Researcher: The target is a ketosteroid isomerase-like protein from Luteibacter, and the binder is a nanobody.

Target sequence: MLIVGTSAVAGECKDAASVVRAMFDAFNRHDAAAMVAAYAPDAELLSPDFCAPRRGHEDVRRTYQALFDDAPDIVDTIDEMVVQGDRVAVLFHSRGTAGGQPFEVPIAAFITVSDGLIVRDRSVFQPSPGACLP

Starting nanobody: EVQLVESGGGQVETGGSLRLSCQASGSTFSSYGLAWFRQRPGKEREFVATIFSLLGVTTYGSSVKGRFTISRDNAKSTVYLQMNSLKPEDTAVYYCYAKRGGYRSWGQGTQVTVSS

Computed backbone of the complex, before any changes:
């Protein structure tokens, strides 16, 4: 019998925390393609930035590529992670520079993993003026 | 492609306020990172403020932080620069700027003159 669940490849696909950490690692490499690979084909992104959920690989790719374009030095640092089964809550900071000035955004994300892929990623942070939130 | 048109410039006394607007036309506005730059007399164009398409990030040049506020209204395809506590050294042509990927677009500029 192949012990797929304990191998580095298989274990990463099944463990919700490992899937989420791999997604953050891809983010910190600014690798939009690797980030897309962490998401299910019909995954939802929910955020104060969007009036409606963004869905699917092309939307995921465009979202993260836009952020990398805006802040080529952006880095996410995980401060805290809580795991319950297939759900992961992450508290983290996004940091970088824009116009030569530092920025820092504290973010909470609630992430659901199914079959080794992110199916839902809901971010919460202080919205900018004109955000689509009620 | 996106076309940017600034308005709201003019003459104001020291300590006064102005609000610049930049109306965008063309491609989807909400996907652009937006910024204001300025060119003071005899100087090169310099960064004033930026607002990301995502995360609600704003940053400001050190000489304007605390006095200027950038904001965006995606429904109106407009970016704003609220300029308070204006000083003579804020006299410049102010340019709206949009960026998405490798694409960059500049407005024509609007003159702001701050008199003593």
């Amino acid at each position: 019998m192949l012990i797929v669940g304990t191998s580095a490849v298989a274990g990463e696909c099944k463990d919700a925390a490992s899937v989420v950490r791999a997604m953050f690692d891809a983010f910190n490499r600014h690798d939009a393609a690797a980030m897309v690979a962490a998401y299910a084909p019909d995954a939802e992104l929910l955020s104060p930035d969007f009036c409606a959920p963004r869905r699917g690989h092309e939307d995921v790719r465009r979202t993260y590529q836009a952020l990398f374009d805006d802040a080529p030095d952006i880095v996410d640092t995980i401060d805290e992670m809580v795991v319950q089964g297939d759900r992961v809550a992450v508290l983290f900071h996004s940091r970088g520079t824009a116009g030569g000035q530092p920025f820092e955004v504290p973010i909470a994300a609630f992430i659901t993993v199914s079959d080794g892929l992110i199916v839902r990623d809901r971010s919460v942070f202080q919205p900018s003026p004109g955000a689509c939130l009620p | 492609e996106v076309q940017l048109v600034e308005s709201g410039g003019g003459q104001v006394e020291t300590g006064g306020s102005l609000r610049l607007s930049c109306q965008a036309s063309g491609s989807t506005f909400s996907s652009y990172g937006l910024a204001w730059f300025r060119q003071r007399p005899g100087k090169e164009r310099e960064f004033v403020a930026t607002i990301f398409s995502l995360l609600g990030v704003t940053t400001y040049g050190s000489s304007v932080k605390g006095r200027f506020t950038i904001s965006r209204d995606n429904a109106k395809s407009t970016v704003y620069l609220q300029m308070n506590s204006l000083k003579p050294e804020d006299t410049a042509v102010y340019y709206c700027y949009a960026k998405r990927g490798g694409y960059r677009s500049w407005g024509q500029g609007t003159q702001v003159t701050v008199s003593s």

Where do they meet?

Modeller: The nanobody's CDR2 loop covers a hydrophobic patch including the target's Leu67, Ala98, Phe103 and Phe125, bordered by acidic Asp49, Asp69 and Asp70. Every structure and binding outcome here is predicted rather than measured. Numbering runs sequentially along each chain, without an antibody scheme.

Researcher: What does changing the binder's leucine 54 to asparagine do?

Modeller: Leu54, in CDR2, rests against the target's Asp49, Phe50, Thr63 and Leu67. Predicted affinity decreases sharply. The variant cannot be placed reliably, probably because a polar amide suits this largely nonpolar surface poorly.

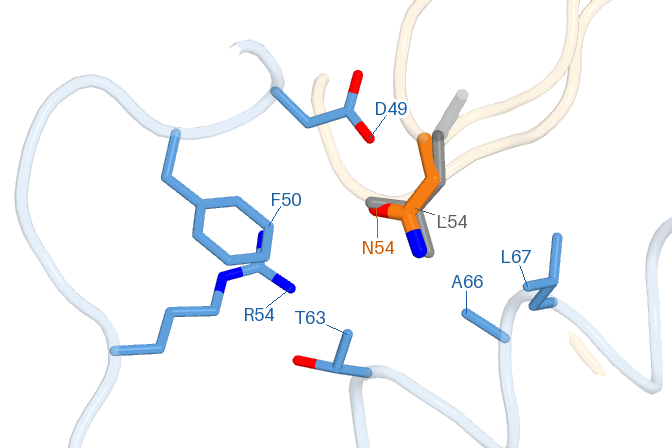
Leucine 54 to asparagine, overlaid on the earlier pose, with the old side chain gray, the new orange, and target residues including Phe50 and Leu67 blue. Only one of the repeated predictions is pictured each time, with dashes for its possible hydrogen bonds; the text goes by what most predictions agree on, which may be fewer bonds.

Researcher: And glycine 101 to histidine, in CDR3?

Modeller: Gly101 hydrogen-bonds through its backbone to the target's Asp69. Predicted binding is essentially unchanged. Histidine keeps that bond and leans against Asp69, apparently to little benefit, so the starting design remains the current lead.

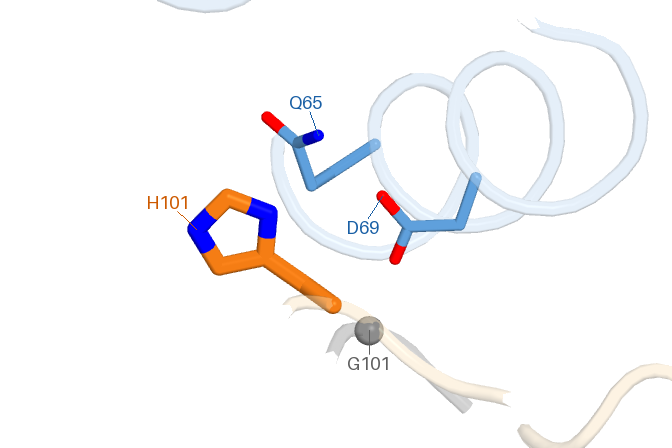
Glycine 101 to histidine, beside target Gln65 and Asp69.

Researcher: What about leucine 55 to valine?

Modeller: This CDR2 leucine touches the target's Leu67 and Phe125, while its backbone hydrogen-bonds to Asp49. The substitution is predicted to weaken binding severely, leaving no dependable pose. Valine is shorter and branches nearer the backbone, so it may fit the space poorly.

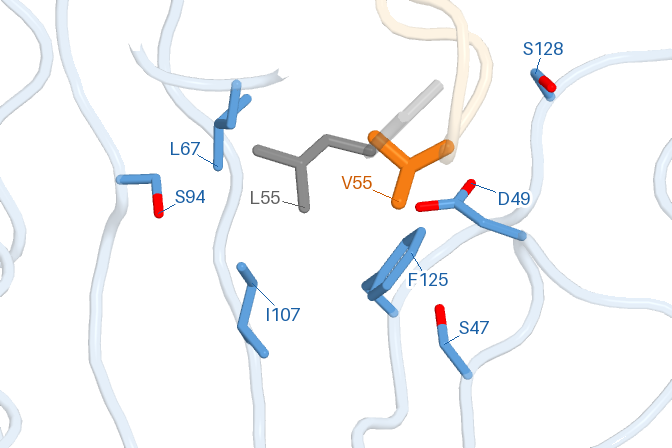
Leucine 55 to valine, overlaid on the earlier pose, near target Asp49, Leu67 and Phe125.

Researcher: How does serine 53 to arginine fare?

Modeller: Ser53, also in CDR2, hydrogen-bonds to the target's Asp70 through both backbone and side chain. Arginine is predicted to strengthen binding, and this variant becomes the current lead. It keeps the backbone bond, forms a salt bridge with Asp70, and lies against target Ala66, hydrogen-bonding to its backbone. The binder's Leu54 also gains contact with target Leu133. A long, positive side chain plausibly suits this acidic helix.

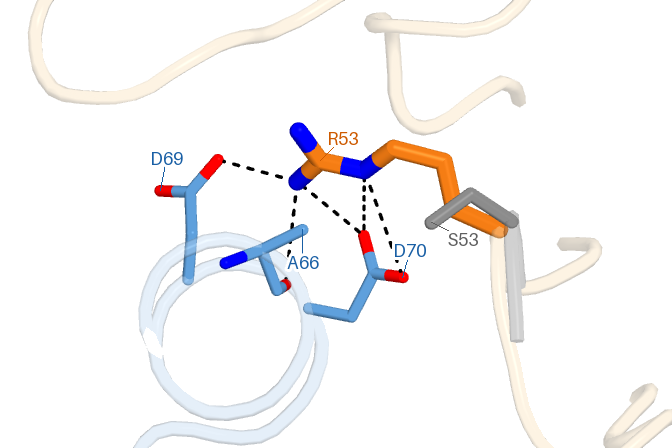
Serine 53 to arginine, with target Ala66, Asp69 and Asp70.

Researcher: What happens with leucine 54 to alanine?

Modeller: Leu54 now touches the target's Asp49, Phe50, Thr63, Ala66, Leu67 and Leu133. The variant comes out behind in the prediction. Alanine only grazes target Asp49 and Asp70, although the binder's Phe52 picks up Leu67. Together with asparagine, this suggests that position 54 needs nonpolar bulk.

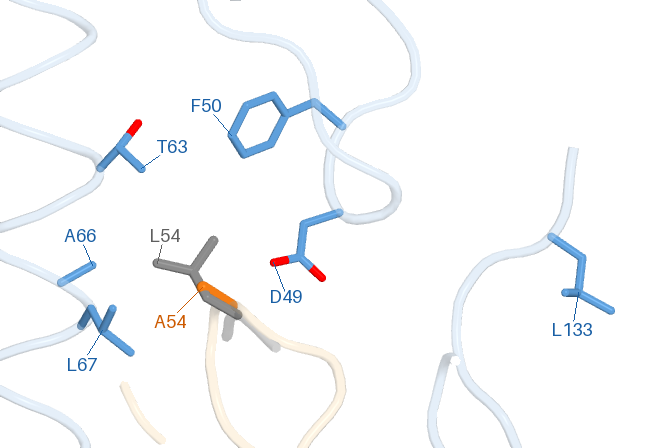
Leucine 54 to alanine, among target Phe50, Thr63, Leu67 and Leu133.

Researcher: And serine 31 to glutamate, in CDR1?

Modeller: Ser31 has no consistent contact with the target. Predicted affinity holds level. Glutamate finds no partner either, and is not carried forward.

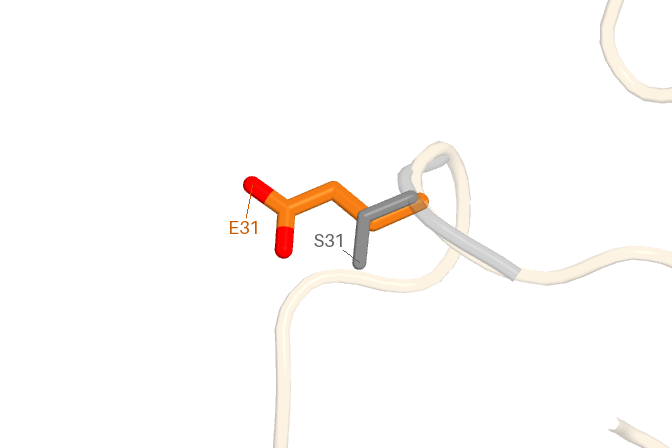
Serine 31 to glutamate, with no target residue close enough to draw.

Researcher: What about phenylalanine 52 to tyrosine?

Modeller: Phe52, in CDR2, sits against the target's Asp70, Ala71, Ala98 and Phe103. Tyrosine is predicted to destabilize the complex greatly. No trustworthy arrangement emerges; perhaps the added hydroxyl is too bulky or too polar for this spot.

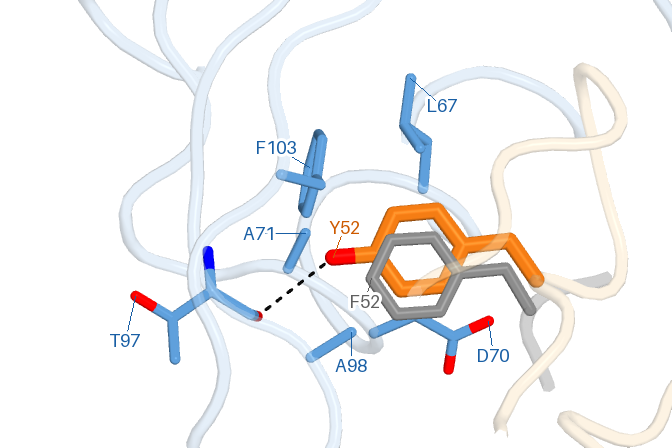
Phenylalanine 52 to tyrosine, near target Asp70, Ala71, Ala98 and Phe103.

Researcher: And arginine 53 to glycine?

Modeller: Arg53 holds the target's Ala66 and Asp70. Predicted affinity decreases steeply, and the nanobody's placement becomes uncertain. Glycine cannot form the salt bridge and may also loosen the loop.

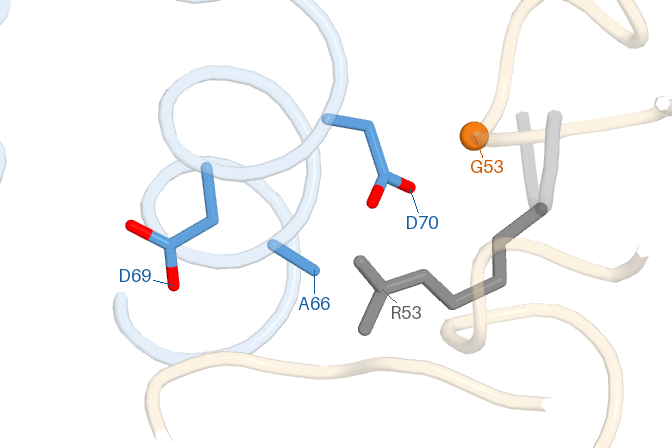
Arginine 53 to glycine, beside target Ala66, Asp69 and Asp70.

Researcher: How does leucine 55 to phenylalanine compare?

Modeller: Leu55 still meets the target's Asp49, Leu67 and Phe125. Phenylalanine is predicted to diminish binding drastically, with no reliable pose. Since the smaller valine also fares badly, shape seems to matter here beyond hydrophobicity.

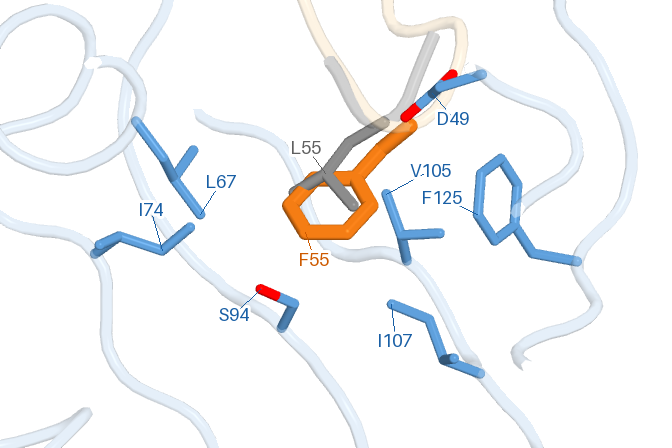
Leucine 55 to phenylalanine, among target Leu67, Val105, Ile107 and Phe125.

Researcher: What does phenylalanine 52 to leucine do?

Modeller: The ring being replaced contacts the target's Asp70, Ala71, Ala98 and Phe103. Leucine is predicted to boost binding, and joins Arg53 in the current lead. It keeps those contacts except Ala71, while the binder's framework Asn74 gains a backbone-to-backbone hydrogen bond with target Gly130. A smaller nonpolar side chain may let the nanobody settle more comfortably.

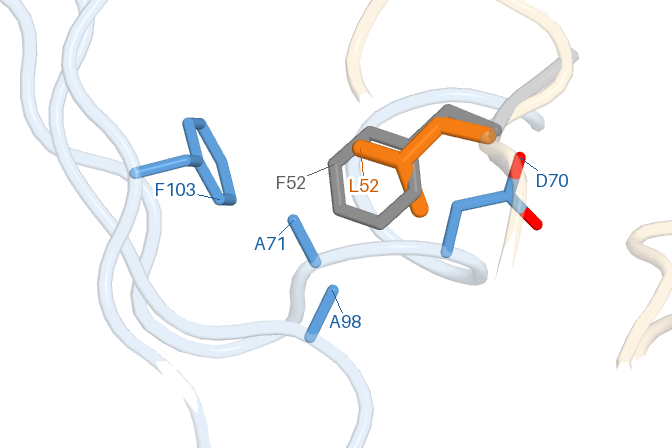
Phenylalanine 52 to leucine, with target Asp70, Ala71, Ala98 and Phe103.

Researcher: With Leu52 in place, what about arginine 53 to serine?

Modeller: Arg53 still bonds to the target's Ala66 backbone and pairs with Asp70. This variant comes out far behind in the prediction. Serine hydrogen-bonds to Asp70, but the salt bridge and Ala66 contacts disappear. Although Leu54 regains target Phe50, the binder loses contacts with target Gly130, Ala131 and Pro134. Arginine's reach and charge may therefore help position the wider interface.

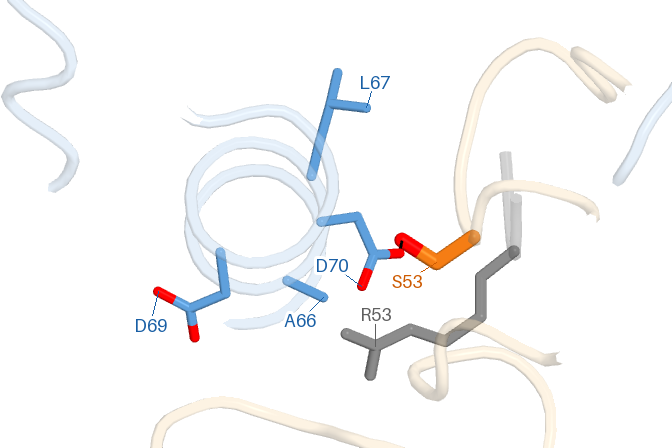
Arginine 53 to serine, near target Ala66, Leu67 and Asp70.

Researcher: And glycine 33 to serine, in CDR1?

Modeller: Gly33 only brushes the target's Asp70. Predicted binding stays about the same, so glycine remains. Serine brushes Asp70 too. The binder's Leu52 loses target Phe103, and its Asn74 loses bonds to target Gly130 and Ala131, suggesting that these particular contacts are dispensable.

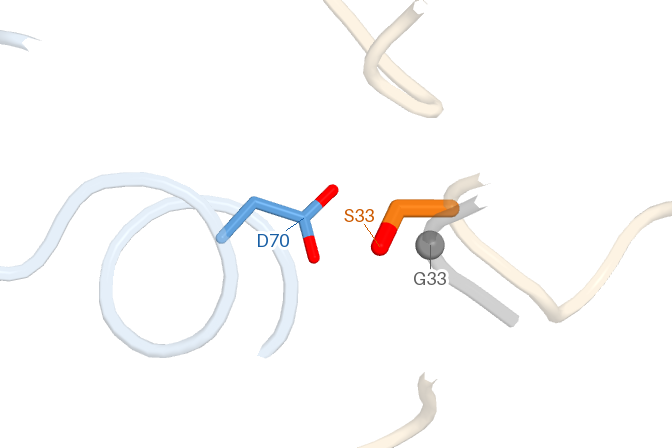
Glycine 33 to serine, beside target Asp70.

Researcher: How does serine 31 to glutamate behave on the current lead?

Modeller: Ser31 still lacks a steady partner, and predicted affinity again shows no real change. Glutamate makes no lasting contact and is not kept. Elsewhere, Leu54 gains target Phe50 while the framework loses contacts with target Gly130 and Ala131.

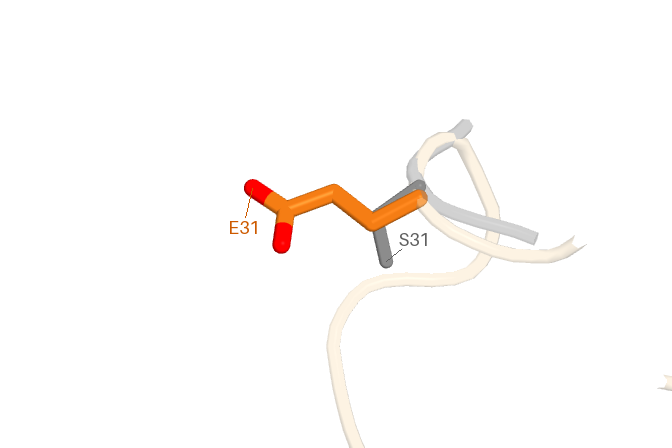
Serine 31 to glutamate, with no target residue within drawing distance.

Researcher: What about tyrosine 103 to aspartate, in CDR3?

Modeller: The binder's Tyr103 does not consistently touch the target. The variant roughly ties in the prediction, so tyrosine stays. Aspartate is similarly unengaged, and contacts elsewhere shift as they do with Glu31.

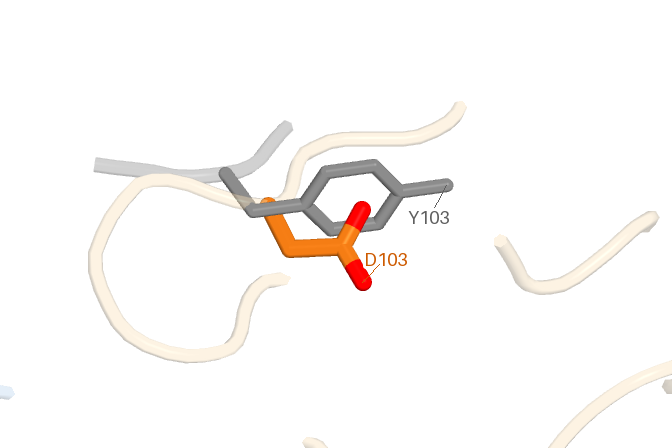
Tyrosine 103 to aspartate, with no target residue near enough to show.

Researcher: And glycine 102 to serine?

Modeller: Gly102, also in CDR3, has no stable target contact. The substitution is predicted to leave binding much as it is, probably because serine has none either. The current lead stands.

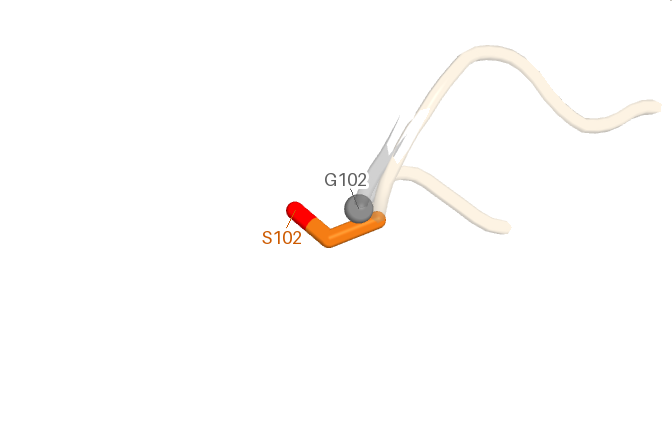
Glycine 102 to serine, with no target residue in drawing range.

Researcher: What does leucine 52 to lysine do?

Modeller: Leu52 nestles against the target's Asp70, Ala98 and Phe103. Lysine is predicted to weaken binding greatly. It still touches Asp70 and Ala98 and hydrogen-bonds to Asp70's backbone, but forms no salt bridge and loses Phe103. Other binder residues lose contacts with target Thr63, Ala66 and Pro134. The likely cost is placing a charge in a mostly nonpolar spot.

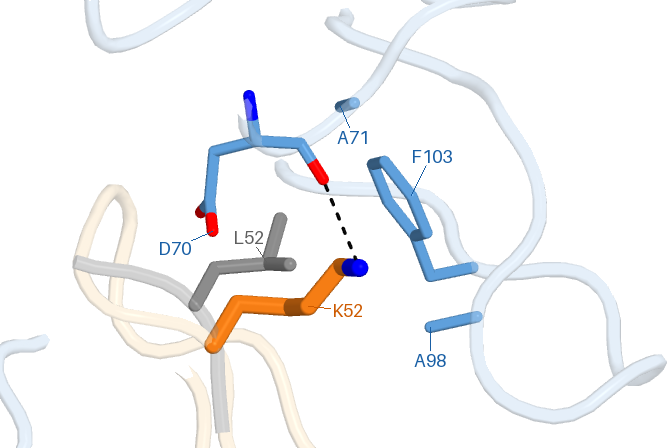
Leucine 52 to lysine, among target Asp70, Ala71, Ala98 and Phe103.

Researcher: Which design is best overall?

Modeller: The one combining serine 53 to arginine with phenylalanine 52 to leucine. It comes out far ahead of the start in the prediction, with a confidently modelled interface.

Final nanobody: EVQLVESGGGQVETGGSLRLSCQASGSTFSSYGLAWFRQRPGKEREFVATILRLLGVTTYGSSVKGRFTISRDNAKSTVYLQMNSLKPEDTAVYYCYAKRGGYRSWGQGTQVTVSS

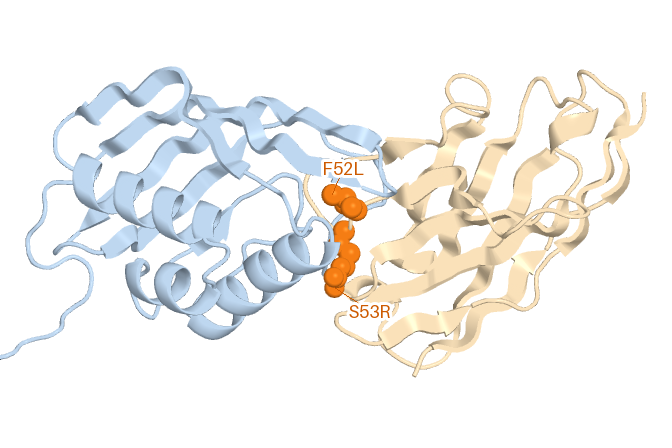
The whole final complex, with the target pale blue, the binder pale orange, and the substituted Leu52 and Arg53 side chains as orange spheres.

Researcher: So what does this target want from a binder?

Modeller: The predictions favor an interface carried by CDR2 positions 52 to 55. Position 52 does best with a medium-sized nonpolar side chain facing the target's Ala98 and Phe103. At 53, they favor arginine, which reaches the target's Ala66 backbone while pairing with Asp70. Leucine is preferred at both 54 and 55, around the target's Leu67. The binder's Phe47, Val57 and Thr59 add surrounding contacts, though no variant tests them, and the substitutions tried in CDR1 and CDR3 make little difference.

The predictions argue against tyrosine or lysine at 52, a short residue at 53, a small or polar one at 54, and either shrinking or enlarging 55. Even beside an acidic helix, positive charge appears to help only where it can pair with a carboxylate without displacing nonpolar packing.